# Nanobody design against a bacterial four-helix bundle protein

The nanobody covered a helical surface of a bacterial four-helix bundle protein, where a small hydrophobic patch lay between an arginine and a glutamate.

Target sequence: MKNFRTYQLAISFNREAAKLKLPAYLKDQLQRAAASIALNLAEGAGRFGRKDQRRFFNIALASLRECQAVLDLHSVENSPLKELADTLGAHLYKLMQAC

Starting nanobody: QVQLQESGGGLVQAGGSLRLSCAASGRASKILTYGWFRQAPGKEREFVAAIEKFLDTTYDADSVKGRFAISRDNAKNTVYLQMNSLKPEDTAVYYCAAAEEYLDDFGPEEFDYWGQGTQVTVSS

The two are predicted to dock like this:
Amino acid sequence: MKNFRTYQLAISFNREAAKLKLPAYLKDQLQRAAASIALNLAEGAGRFGRKDQRRFFNIALASLRECQAVLDLHSVENSPLKELADTLGAHLYKLMQAC
Amino acid sequence: QVQLQESGGGLVQAGGSLRLSCAASGRASKILTYGWFRQAPGKEREFVAAIEKFLDTTYDADSVKGRFAISRDNAKNTVYLQMNSLKPEDTAVYYCAAAEEYLDDFGPEEFDYWGQGTQVTVSS
């Protein structure tokens, strides 16, 4: 996974998301969704066949959209975390297009 | 649309230390790779170090490995080059560079934006 920049971005996002101060119910939801991005990227990377890989990468992207929704609910603006999420989203999208 | 401004250069004795800073402004949120290059008189511009935004992976040229350390301030669009154990051979103009992509090689042509440079002079 070391040379898989999309996966590395997901790990960084998960780490930075864990530092965010949120109400407990949003924090729990954010942490679960953020972990799902990395886990589904890892699952997809271990699969043979582009259709099967794309399925897991699509779940990862949906999980990122859930994280972005949590950030919107907390009114997080101009945050380095939002910039990281946008970068991760762009990389996920490119990854899915290659499948 | 991205401006890079170096600072921290100067004259220092061999064995000394300097810390260079590079402040990025404008549309700097798009930058994914920061680098430092240097150019000594009569020589080609050479790669010194790079750091990947968000990933914080660092890369060093063999000539500076163990002596120079690139770093980044998470709260600012600022990149640093800590230069220790300076040698006369390190005398050069040091340039900050930036790219909107993660890079697989660090040739000067891969970088999109350049600072004006700051002089570092290491005396014997």

All structures and outcomes here came from a structural model and, though plausible, remain untested predictions.

Numbering runs sequentially along each chain, with no antibody scheme. At the start, the binder's Glu52 and Asp104 formed salt bridges with target Arg5, and its Lys53 paired with target Glu83. Binder Phe54 and Leu55 in CDR2 and Tyr102 in CDR3 gathered around target Leu9. Every mutation was made in the best nanobody so far, called the incumbent.

Variant 1. Glutamate 52 to glutamine and aspartate 104 to phenylalanine replaced both acids paired with target Arg5. Predicted affinity was far lower than the starting design's. No reliable pose emerged, plausibly because the arginine had lost its charge partners.

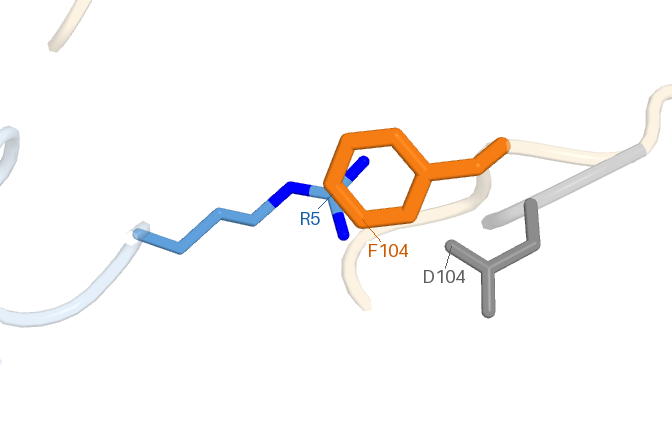
Aspartate 104 to phenylalanine near target Arg5, overlaid on the earlier pose, with the old side chain gray, the new orange and the target blue. Dashes in these pictures mark polar contacts in a single prediction; the discussion ignores those that don't recur across predictions.

Variant 2. Leucine 32 to histidine changed a CDR1 residue that grazed target Thr87 and His91, while tyrosine 102 to serine removed a ring lying against target Arg5, Leu9 and His91. The pair was predicted to weaken binding greatly. The binder's placement became uncertain, perhaps because serine could not span the same surface.

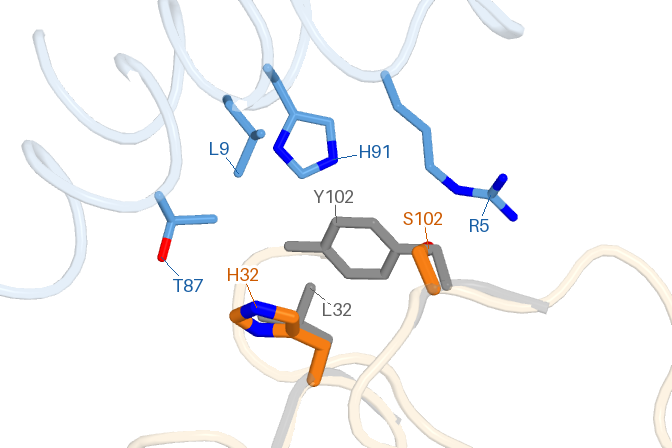
Tyrosine 102 to serine and leucine 32 to histidine, overlaid near target Arg5, Leu9, Thr87 and His91.

Variant 3. Phenylalanine 54 to isoleucine came with leucine 55 to isoleucine. The phenylalanine had contacted target Leu9, Glu83, Leu84 and Thr87, with a backbone hydrogen bond to Ser12, and the leucine had met target Arg5, Gln8 and Leu9. This was expected to be a much weaker binder. It had no dependable pose, suggesting that shape mattered as well as hydrophobicity.

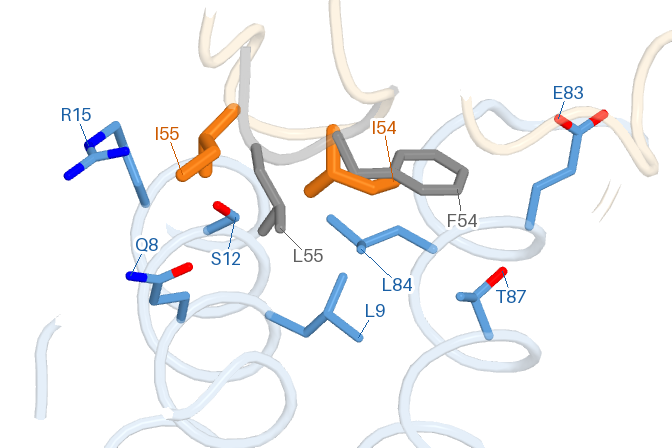
Phenylalanine 54 and leucine 55 to isoleucine, overlaid near target Gln8, Leu9 and Leu84.

Variant 4. Phenylalanine 54 to valine and leucine 55 to tyrosine altered the same two neighbors of target Leu9. They were expected to hurt badly. The complex was left unresolved, so an aromatic ring one position along apparently could not stand in for the original.

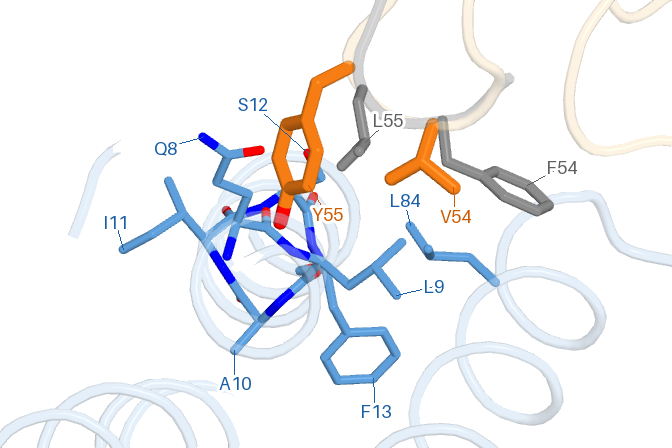
Leucine 55 to tyrosine and phenylalanine 54 to valine, overlaid near target Gln8, Leu9 and Ser12.

Variant 5. Leucine 55 to lysine and tyrosine 102 to glycine replaced two residues resting on target Arg5 and Leu9. Predicted affinity was much lower, with no clear pose. Lysine may have repelled the arginine, and glycine offered no side chain for packing.

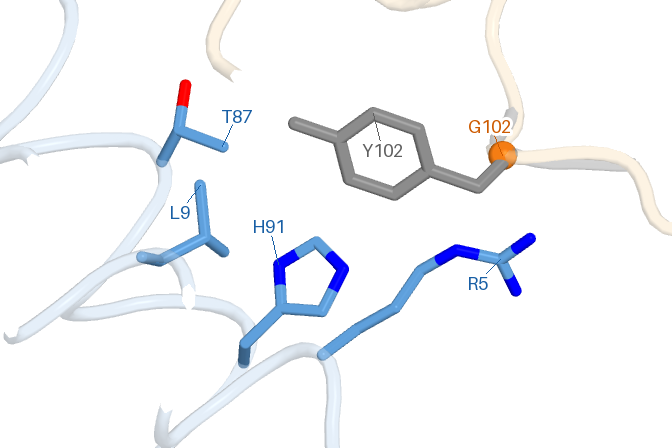
Tyrosine 102 to glycine, overlaid near target Arg5, Leu9 and His91.

Variant 6. Leucine 32 to isoleucine and tyrosine 59 to alanine changed light contacts, the first with target Thr87 and His91, the second from CDR2 to target Arg5. They were predicted to weaken binding severely, and the binder could not be placed reliably. Such slight contacts did not explain so large a loss.

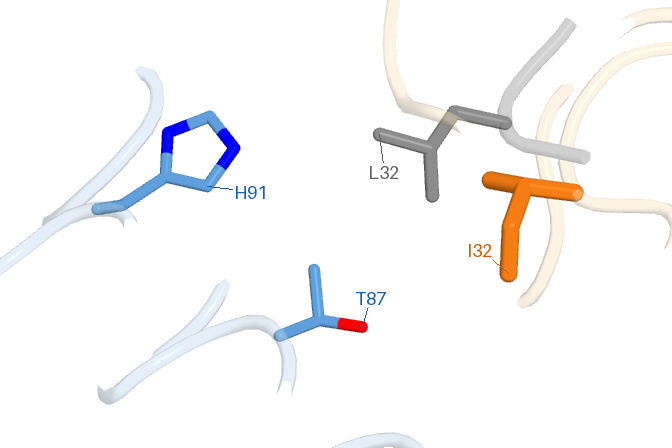
Leucine 32 to isoleucine beside target Thr87 and His91.

Variant 7. Serine 29 to lysine, at a CDR1 site brushing target Glu83, accompanied phenylalanine 54 to valine over target Leu9 and Leu84. A far weaker binder was expected. No convincing pose formed, and any attraction between lysine and the glutamate presumably failed to offset the lost ring.

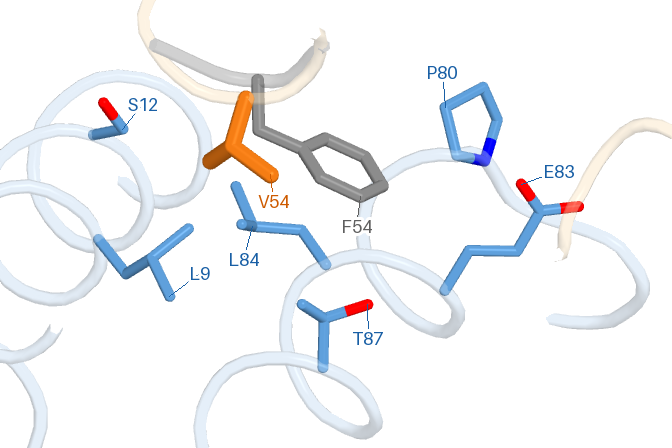
Phenylalanine 54 to valine, overlaid near target Leu9, Glu83 and Leu84.

Variant 8. Glutamate 100 to lysine and aspartate 105 to glutamate changed CDR3 residues with no lasting target contact. Predicted affinity was higher, and this variant became the incumbent, carrying both mutations forward. Neither new residue engaged the target consistently, so contacts did not explain the gain. A change in overall charge or loop conformation might have contributed.

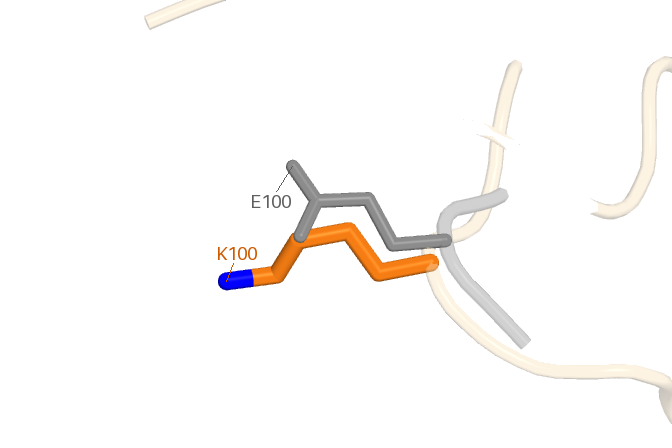
Glutamate 100 to lysine, with no target residue close enough to draw.

Variant 9. Phenylalanine 54 to methionine replaced the ring on target Leu9 and Leu84, and glutamate 101 to isoleucine changed a CDR3 residue without a steady target partner. Against the new incumbent, predicted affinity was far lower. The pose was uncertain, possibly because flexible methionine imitated a flat ring poorly.

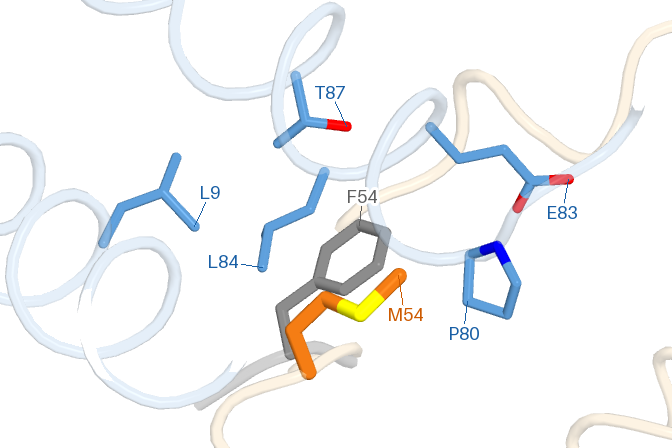
Phenylalanine 54 to methionine beside target Leu9, Glu83 and Leu84.

Variant 10. Leucine 32 to valine shortened a residue now resting on target Thr87, and tyrosine 102 to proline replaced the ring against target Arg5, Leu9 and His91. The pair was expected to hurt, and the incumbent stayed. Pro102 lay against target Ala90, His91 and Lys94, with a backbone hydrogen bond to Lys94, while Val32 only skimmed target Thr87 and His91. Binder Ser29 gained packing with target Glu83, but Phe54 lost its bond to target Ser12 and Leu55 left target Gln8. These losses may have outweighed the new contacts.

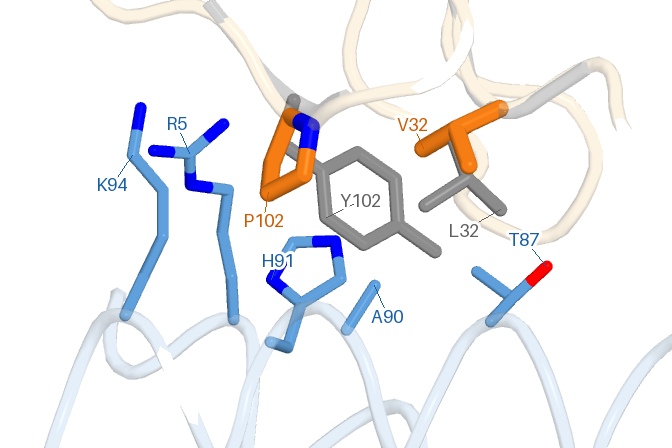
Tyrosine 102 to proline and leucine 32 to valine near target Thr87, Ala90, His91 and Lys94, with the old binder overlaid.

Variant 11. Phenylalanine 54 to glycine removed the side chain covering target Leu9 and Leu84, and glutamate 110 to aspartate shortened a CDR3 residue lacking regular target contact. This was predicted to weaken binding sharply. No trustworthy pose remained, probably because the hydrophobic patch had lost part of its cover.

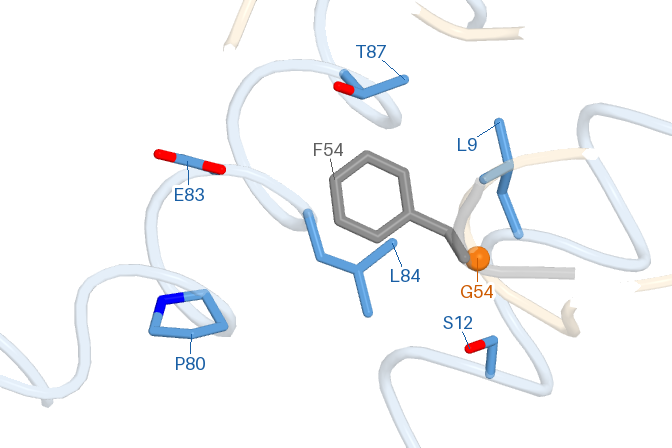
Phenylalanine 54 to glycine, overlaid near target Leu9, Glu83 and Leu84.

Variant 12. Phenylalanine 54 to leucine and tyrosine 59 to leucine replaced one ring on the hydrophobic patch and another just reaching target Arg5. The result was expected to be a far weaker binder. Its placement was unclear, again suggesting that nonpolar character alone was insufficient.

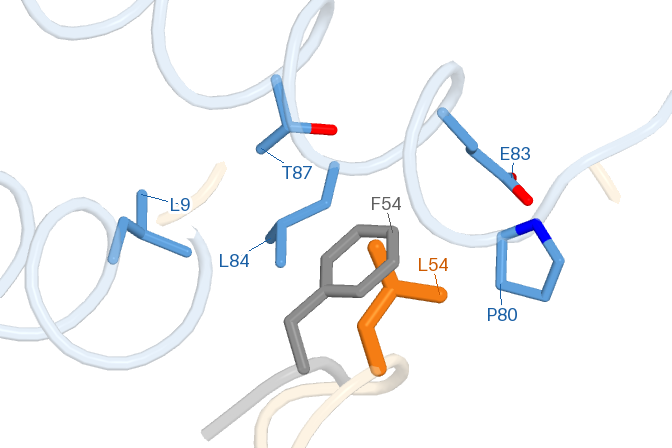
Phenylalanine 54 to leucine beside target Leu9, Leu84 and Thr87.

Variant 13. Phenylalanine 54 to arginine and tyrosine 102 to lysine exchanged both rings flanking target Leu9 for positive charges. Predicted affinity was far lower, and no pose was secure. These charges probably suited neither the nonpolar surface nor nearby target Arg5.

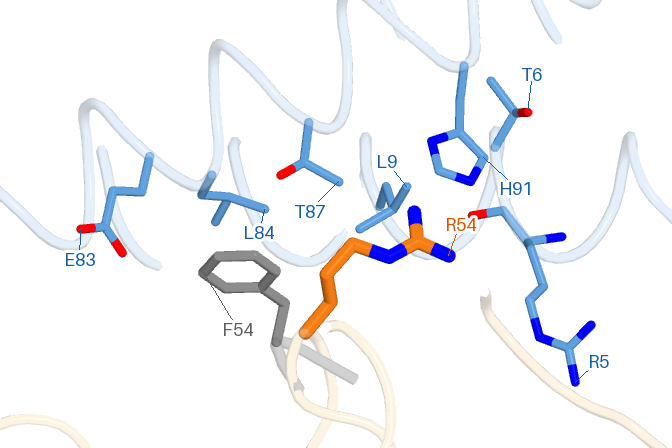
Phenylalanine 54 to arginine, overlaid near target Arg5, Leu9 and Glu83.

Variant 14. Phenylalanine 54 to asparagine and tyrosine 102 to asparagine put neutral amides at those same contacts with target Leu9. This was expected to hurt greatly. The binder found no definite position, perhaps because small polar groups gain little by leaving water for a leucine surface.

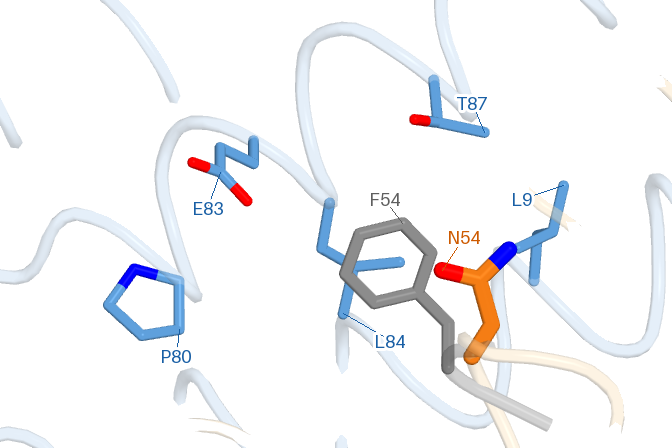
Phenylalanine 54 to asparagine, overlaid near target Leu9, Leu84 and Thr87.

Variant 15. Phenylalanine 54 to leucine, over target Leu9 and Leu84, was joined by aspartate 104 to tryptophan, at a salt bridge with target Arg5. Together they were predicted to weaken binding drastically. No credible pose appeared, and lost charge pairing, added bulk or altered packing could each have been responsible.

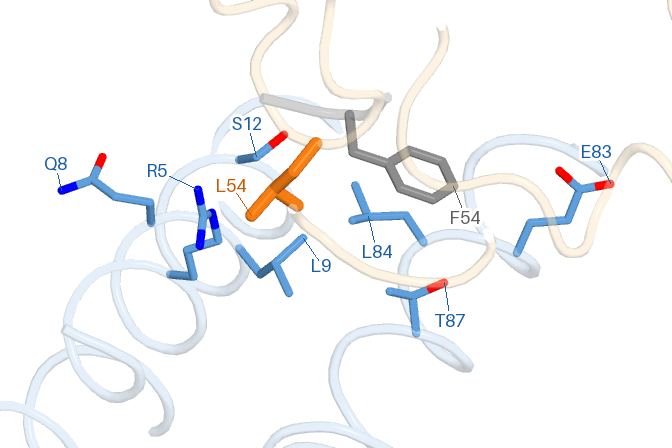
Phenylalanine 54 to leucine, overlaid near target Arg5, Leu9 and Leu84.

Variant 16. Leucine 55 to serine and tyrosine 102 to leucine changed two side chains touching target Arg5 and Leu9. Predicted affinity was much lower. The pose was ill defined, possibly because the smaller residues covered too little of that helix.

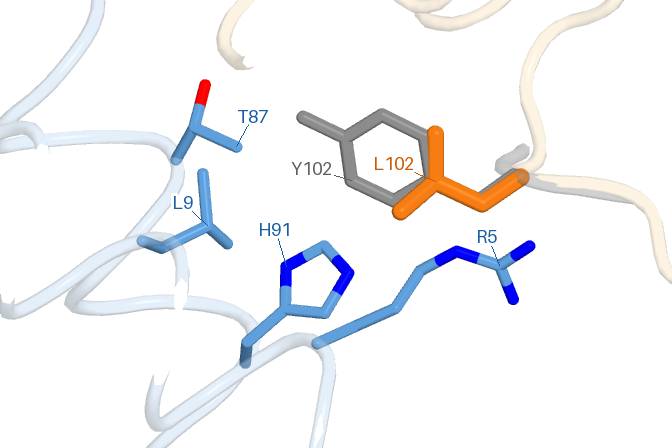
Tyrosine 102 to leucine, overlaid near target Arg5, Leu9 and His91.

Variant 17. Lysine 53 to methionine replaced the CDR2 charge partner of target Glu83, and leucine 55 to arginine changed the contact with target Arg5, Gln8 and Leu9. A much weaker binder was expected. It lacked a reliable pose, plausibly from losing a salt bridge while bringing two arginines together.

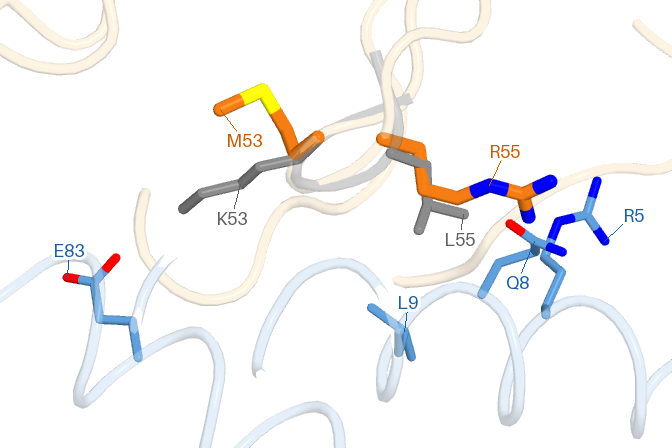
Leucine 55 to arginine and lysine 53 to methionine, overlaid near target Arg5, Gln8, Leu9 and Glu83.

Variant 18. Phenylalanine 54 to glycine and tyrosine 102 to proline removed one aromatic ring from target Leu9, Glu83, Leu84 and Thr87 and another from target Arg5, Leu9 and His91. The pair was predicted to strengthen binding, and this variant became the incumbent. The pose shifted. Gly54 made a backbone hydrogen bond to target Glu83, while Pro102 settled against target Ala90, His91 and Lys94, with a backbone hydrogen bond to Lys94. Binder Leu32 reached target Ala90, and Glu52 gained packing with target Thr87 and a hydrogen bond to His91. In exchange, binder Lys53 lost its salt bridge and Leu55 left target Arg5 and Gln8. Each mutation had appeared with another partner in a design of lower predicted affinity (variants 10 and 11). Proline may have favored a new seating that worked well only once the bulky phenylalanine was gone, although neither mutation was tested alone.

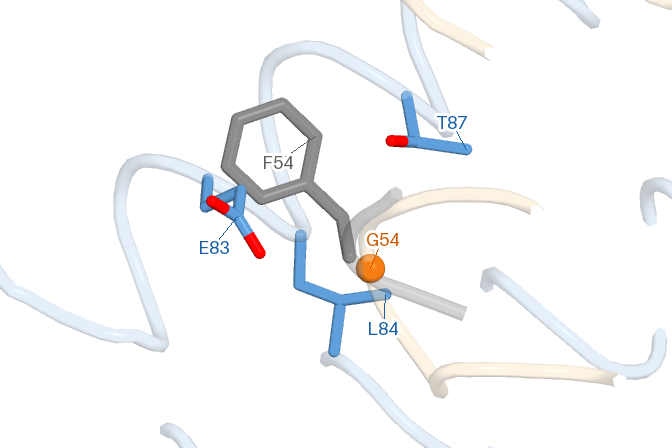
Phenylalanine 54 to glycine near target Glu83, Leu84 and Thr87, with the old binder overlaid on the new pose.

Variant 18 was the best design overall, combining phenylalanine 54 to glycine, glutamate 100 to lysine, tyrosine 102 to proline and aspartate 105 to glutamate. Its predicted affinity was far higher than the starting design's, and its interface was modelled with moderate confidence.

Final nanobody: QVQLQESGGGLVQAGGSLRLSCAASGRASKILTYGWFRQAPGKEREFVAAIEKGLDTTYDADSVKGRFAISRDNAKNTVYLQMNSLKPEDTAVYYCAAAKEPLDEFGPEEFDYWGQGTQVTVSS

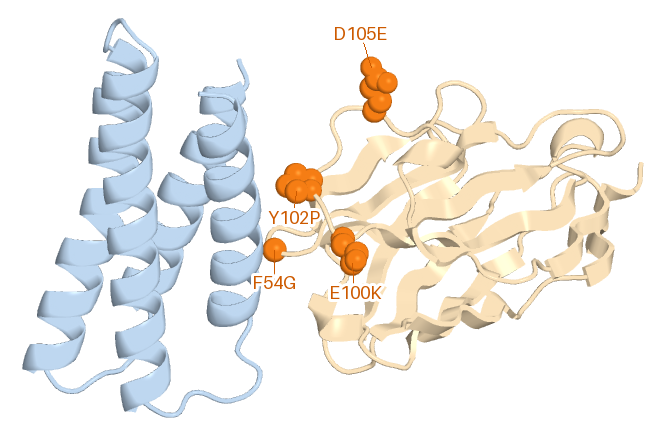
The whole final complex, with the target pale blue, the binder pale orange and side chains that differ from the start as orange spheres.

For this target, the predictions favored acids at binder positions 52 and 104 to pair with target Arg5, supported by a hydrogen bond from binder Tyr59 and a backbone one from Leu103. They favored keeping leucine at 55, against target Leu9, Ser12 and Leu84, and at 32, against target Thr87 and Ala90. Target Glu83 finally paired with the binder's framework Arg72, although binder Asp56 left a like charge nearby. Lys100 and Glu105 in the binder were favored as a pair, for reasons the contacts did not reveal.

Binder positions 54 and 102 were best chosen together: aromatic rings suited the original pose, while glycine with proline suited the shifted, preferred one. The predictions disfavored every other variant that changed either ring, along with those that removed the acids around target Arg5 or put charged or small polar side chains over target Leu9. Because mutations always came in pairs, these preferences for individual positions remain inferences.